Client: The target is the FAD-binding FR-type domain of the probable dihydroorotate dehydrogenase B (NAD(+)) electron transfer subunit from Methanosarcina acetivorans.

Target sequence: MLPLNVTITQITEESPLVRTFFFDHRFEDMDPGQFVMVWVRGVDEVPMGLSRNNSITVQKVGEATSKLFELKEGDSFGLRGPFGKGFTL

Starting minibinder: GLEELAEKIIKLYFAIQRLAQEAFRLKRKGTKKAKKKIKKVKKKFEKANDDLVKLVEENSEDVDKLLEKGKLHVFSSKEAAANFGSNYLEYIFR

Folding the sequences together gives this model.
């Protein structure tokens, strides 16, 4: 699966250590509970849940998430996915 | 109350995510030590995931209220909460 380069369109501060990053791509066939591999320049990719079909919600806990927190609206990062299965009854 | 429930759910969500990220890093290392540590991480992950699923199921009505109020920003539905951990188990721990 080839990585997708996405641009941050909006950042919402949910708490001092938690932010939601909205980006300029929608995963149109996304199912609830799917995740992506997030890649920020200079850091190995990490798995993160999709909070919406166009957002990730990130807690600042390590190198990759700290690098994400350095990004601003208009900056870009890489995504691979979505991964996982959708809703089951 | 509702605020306490939301805090517990969000805390479990990020605990599960951190454990999946740790397992991914260890899997890439591939050493004997890393393989042993992945087993310990998986047990913690399964416990945290079981706790999250149970908490959402036992408090279904209150979770609906929290979702409606926008207080659970980490996912958009109870279905997402139920599937989140199992997807990591299939992809990261398999």
């Amino acid at each position: 699966m080839l990585p997708l380069n996405v641009t941050i369109t909006q950042i919402t501060e949910e708490s001092p250590l938690v932010r939601t990053f909205f980006f300029d791509h929608r995963f149109e066939d996304m199912d609830p509970g799917q995740f992506v591999m997030v890649w920020v320049r200079g850091v190995d990719e990490v798995p993160m849940g999709l909070s919406r079909n166009n957002s990730i919600t990130v807690q600042k806990v390590g190198e990759a998430t700290s690098k994400l927190f350095e990004l601003k609206e208009g900056d870009s990062f890489g995504l691979r996915g979505p991964f996982g299965k959708g809703f089951t009854l | 109350g509702l605020e306490e429930l939301a805090e517990k759910i969000i805390k479990l969500y990020f605990a599960i995510q951190r454990l999946a990220q740790e397992a991914f890093r260890l899997k890439r290392k591939g050493t004997k030590k890393a393989k042993k540590k992945i087993k310990k991480v998986k047990k913690k992950f399964e416990k945290a995931n079981d706790d999250l699923v149970k908490l959402v199921e036992e408090n279904s009505e209150d979770v609906d209220k929290l979702l409606e109020k926008g207080k659970l920003h980490v996912f958009s539905s109870k279905e997402a909460a139920a599937n989140f951990g199992s997807n990591y188990l299939e992809y990261i721990f398999r």

Consultant: Every structure here is predicted, and every binding outcome is computed from those structures rather than measured.

Client: Suppose I introduce F to N at position 75, a binder loop residue that grazes target S51. What happens to binding?

Consultant: Predicted binding decreases. N75 hydrogen-bonds to the target backbone at G33, Q34 and L50, but these bonds may not repay the cost of shedding water. The starting design remains the parent, the best design so far.

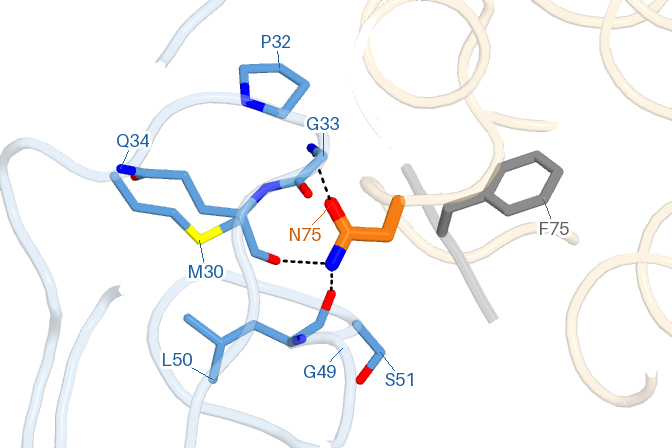
F to N at position 75 near target G33, Q34, L50 and S51, with the old side chain gray, the new one orange and target residues blue. Here and below, any dashes link polar atoms that lie close in one sampled model; some don't hold up in repeat predictions, and the text doesn't count them.

Client: Take V to T at position 74 with N to W at position 87. V74 touches target T57; N87 meets target F35, G84 and K85 and bonds to the G33 and K85 backbones. Would you agree this mutant binds better?

Consultant: I disagree; it is predicted to bind worse. T74 only brushes the target. W87 spreads over more surface and bonds to target P32's backbone, but loses both original hydrogen bonds. Either replacement could be responsible.

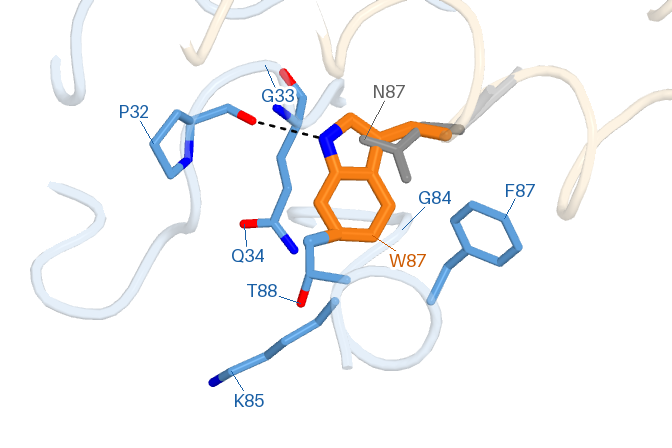
N to W at position 87, near target P32, G33 and K85.

Client: Binder H73 touches target E14 and makes a backbone hydrogen bond to T57. Is H to L at position 73 neutral?

Consultant: No, it is predicted to be detrimental. Leucine still touches E14, but the bond to T57 disappears, probably loosening the loop.

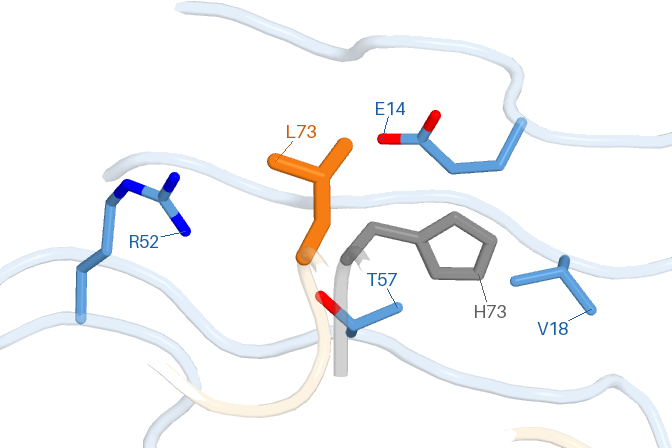
H to L at position 73, near target E14 and T57.

Client: How do Q to S at position 17 and F to S at position 84 together alter recognition? Q17 touches target M48 and bonds to G49's backbone; F84 skims target G33 and G49.

Consultant: Modelled recognition is essentially unchanged, so the parent stays. S17 has no lasting contact, S84 skims G33, and binder Y88 leaves target P47. The contacts don't explain why this costs so little.

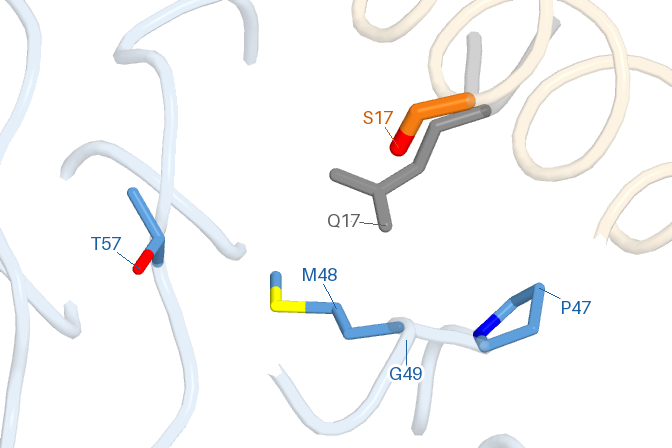
Q to S at position 17, near target M48 and G49.

Client: Binder F14, in helix 1, rests against target V18, T57, V58 and Q59. Does F to W at position 14 improve complementarity?

Consultant: No, predicted binding worsens. Tryptophan reaches the same residues, but binder Q17 trades target M48 for a bond to P47's backbone, and binder H73 loses its T57 bond. The larger ring may displace neighbouring contacts.

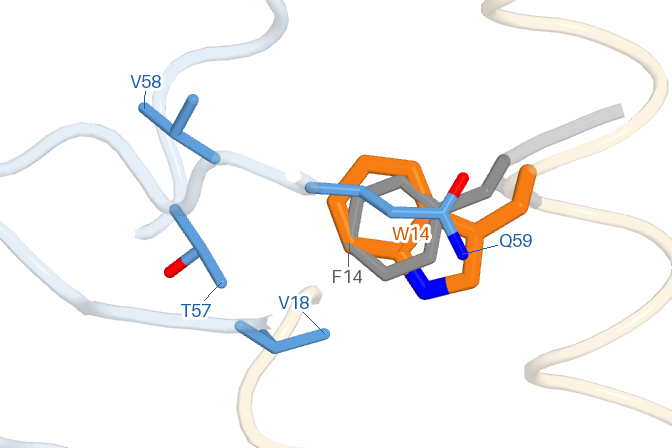
F to W at position 14, near target V18, T57, V58 and Q59.

Client: Binder R18 hydrogen-bonds to target Q59 and touches V61. What happens if I introduce R to E at position 18?

Consultant: Predicted binding stays put, as does the parent. E18 loses the bond and hardly reaches V61, suggesting those contacts contribute little.

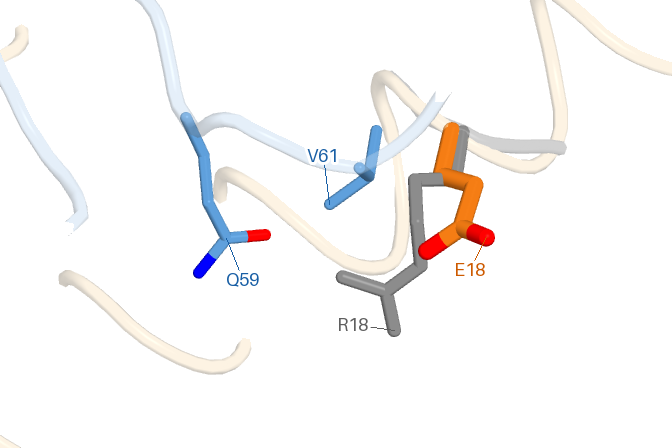
R to E at position 18, near target Q59 and V61.

Client: Consider Y to F at position 88 with Y to G at position 91, in helix 3. Both tyrosines touch target F35; Y88 also meets P47 and bonds to G49's backbone. My claim is that this beats the parent. Agree?

Consultant: Agreed, it is predicted to bind better and becomes the parent. F88 keeps the F35 contact, G91 makes a backbone-to-backbone bond with target L89, and binder F24 also reaches L89. Removing a bulky ring may let the target's tail approach, though neither replacement is tested alone.

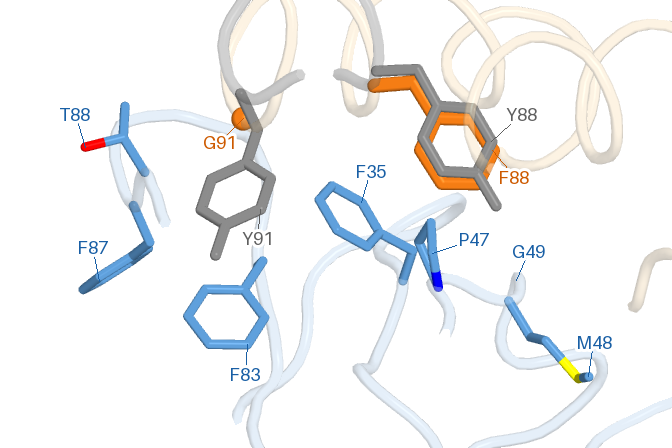
Y to F at position 88 and Y to G at position 91, near target F35, P47 and G49.

Client: Is Q to E at position 17 with F to I at position 84 neutral? Q17 still engages target M48 and G49's backbone, while F84 grazes G33 and G49.

Consultant: No, the pair is predicted to be beneficial, and both carry forward. E17 keeps glutamine's contacts, I84 settles against G33, and binder Y13 and N83 gain bonds to the target backbone at G49 and P32, respectively. Branched isoleucine may seat helix 3 better, but the credit can't be divided.

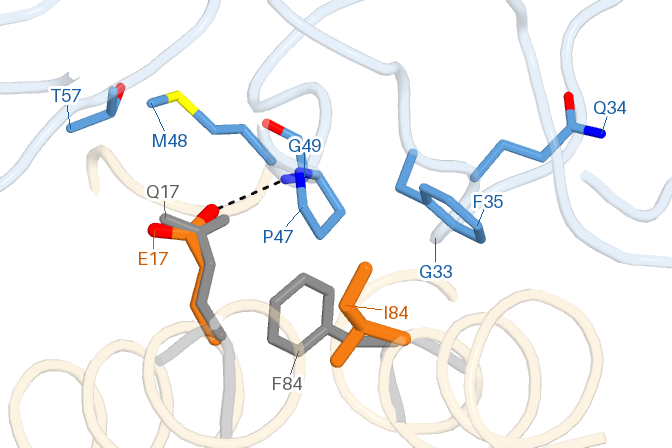
Q to E at position 17 and F to I at position 84, near target G33, M48 and G49.

Client: Binder H73 now touches target E14 and T57, with its backbone bonded to T57. How does H to P at position 73 alter recognition?

Consultant: Predicted recognition improves, making this mutant the parent. P73 keeps those contacts and adds a backbone bond to target R52. Proline's rigidity probably holds the loop in a suitable shape.

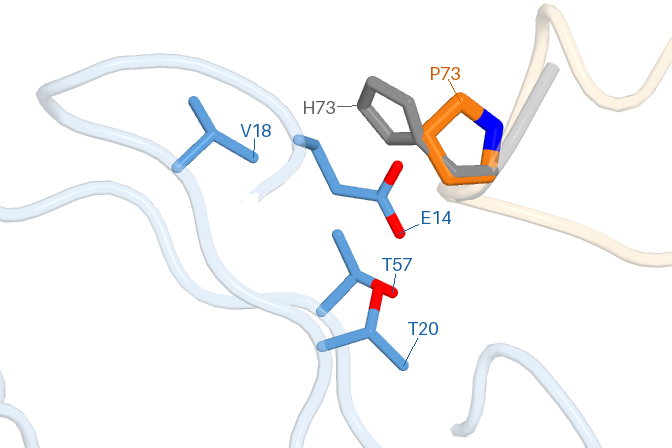
H to P at position 73, near target E14 and T57.

Client: Binder F24, in helix 1, lies against target M37, E45, P47 and L89. Does F to Y at position 24 improve complementarity?

Consultant: No, computed binding is about unchanged, so F24 stays. Tyrosine hydrogen-bonds to E45 but loses L89, possibly an even trade.

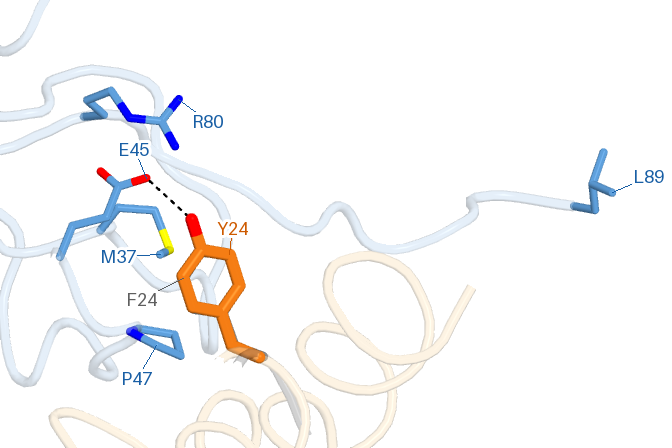
F to Y at position 24, near target M37, E45, P47 and L89.

Client: Suppose I introduce V to P at position 74 and S to K at position 86. V74 touches target T57, while S86 has no stable partner. What happens?

Consultant: Expected binding holds level, and neither is kept. P74 still touches T57, and K86 stays free. Binder P73 loses its R52 bond and T57 packing, while gains elsewhere, including binder Q21 against target V46, may compensate.

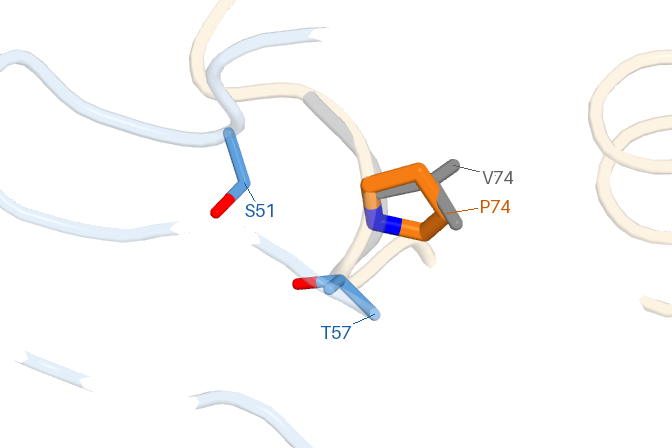
V to P at position 74, near target S51 and T57.

Client: Take F to R at position 14 with P to D at position 73. F14 covers target V18 and T57 through Q59; P73 engages target E14, R52 and T57. Would you agree this binds better?

Consultant: I disagree; it is predicted to bind far worse. R14 retains only V18, D73 puts negative charge beside target E14, and binder V74 leaves T57. Lost hydrophobic packing and charge repulsion may both contribute.

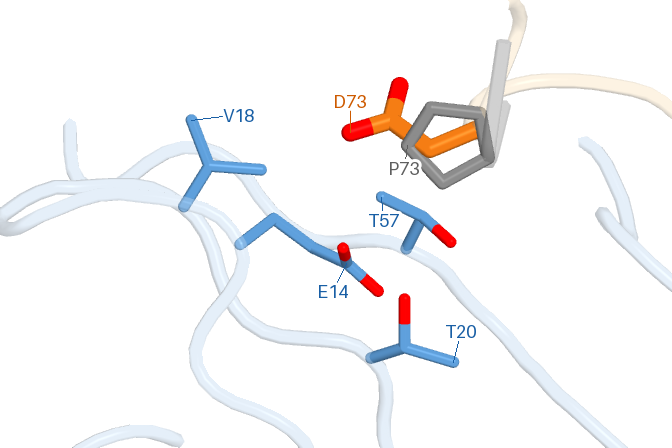
P to D at position 73, near target E14 and T57.

Client: Is F to Y at position 24 with E to D at position 61 neutral? F24 meets target M37, E45, P47 and L89; E61, in helix 2, has no lasting target contact.

Consultant: Yes, it is predicted to be neutral, and the parent stays. D61 remains free, while Y24 bonds to E45 and here keeps L89. The added hydrogen bond therefore seems worth little, perhaps because water competes for it.

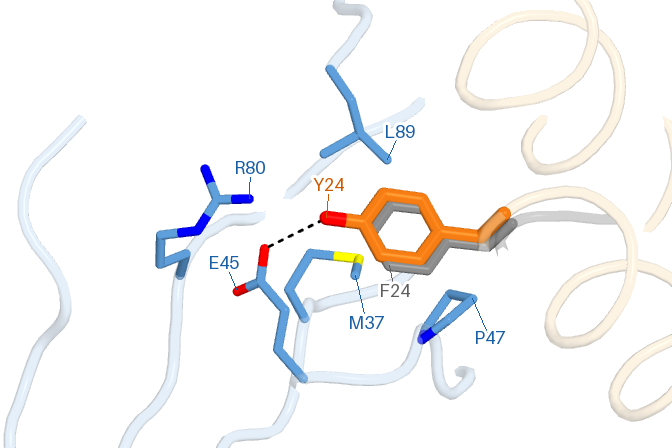
F to Y at position 24, near target M37, E45, P47 and L89.

Client: Binder R18 now touches only target V61. How does R to N at position 18 alter recognition?

Consultant: Modelled recognition is much the same, so R18 stays. Asparagine exchanges V61 for a hydrogen bond to target Q59, again suggesting a tolerant position.

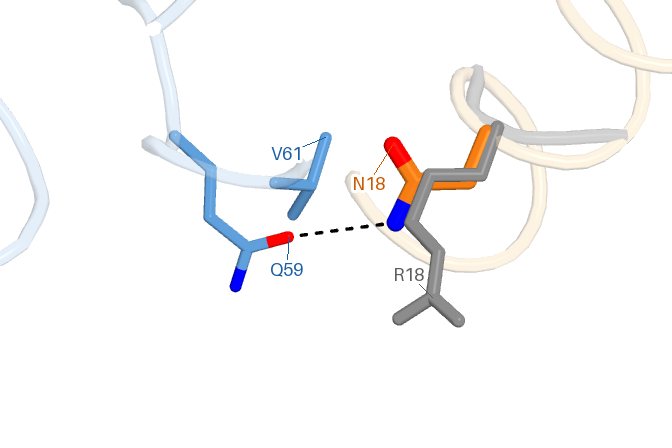
R to N at position 18, near target Q59 and V61.

Client: Does F to Q at position 14 improve complementarity where the ring meets target V18, T57, V58 and Q59?

Consultant: No, predicted binding worsens. Q14 touches and bonds to Q59 alone, and binder P73 loses its R52 bond and T57 packing. A polar amide apparently cannot replace a ring spanning these strands.

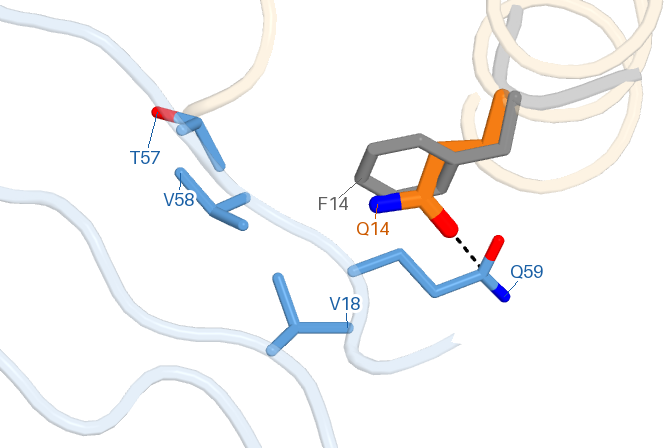
F to Q at position 14, near target V18, T57, V58 and Q59.

Client: What if I combine R to N at position 18 with S to K at position 86? R18 touches target V61, and S86 has no steady partner.

Consultant: Predicted binding stays put, and neither is kept. N18 bonds to target Q59 and K86 finds no partner, consistent with both positions being peripheral.

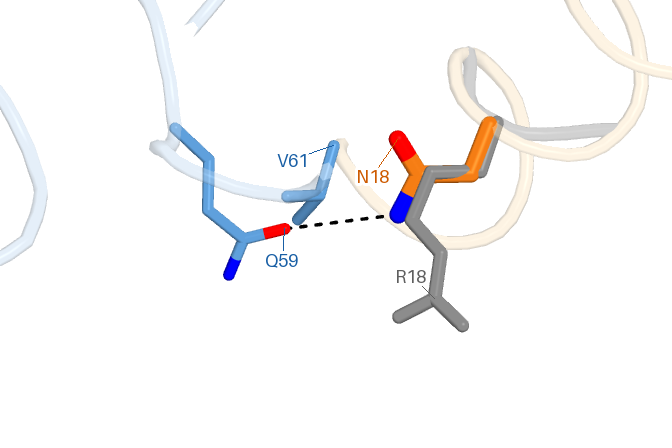
R to N at position 18, near target Q59 and V61.

Client: Which design is best overall?

Consultant: The current parent: GLEELAEKIIKLYFAIERLAQEAFRLKRKGTKKAKKKIKKVKKKFEKANDDLVKLVEENSEDVDKLLEKGKLPVFSSKEAAANIGSNFLEGIFR

It carries E17, P73, I84, F88 and G91. It is predicted to bind far better than the start, with a confidently modelled interface.

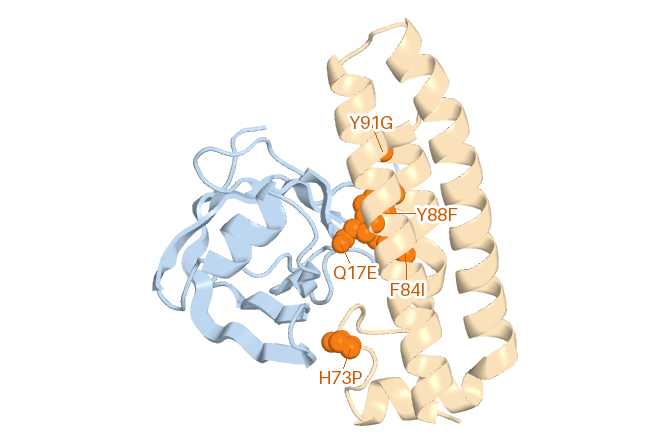
The final complex, with the target pale blue, the binder pale orange and side chains that differ from the start as orange spheres.

Client: What does this target want from a binder?

Consultant: The predictions favor phenylalanine at binder position 14, against target V18 and T57 through Q59, and proline at 73, with backbone bonds to target R52 and T57. They also favor two binder pairs: E17 with I84, meeting target M48, G49 and G33, and F88 with G91, keeping a ring against target F35 with less bulk nearby.

Position 24 accepts phenylalanine or tyrosine, while 18, 61 and 86 tolerate the replacements tried. Binder Q21 bonds to target P47's backbone and binder R28 forms a salt bridge with target D44, though their importance is untested.

The predictions disfavor a larger ring or polar side chain at 14, leucine at 73 and asparagine at 75. Binder D73, T74 and W87 are suspect, but appear only in paired replacements. Extra hydrogen bonds alone are no reliable route to better predicted binding.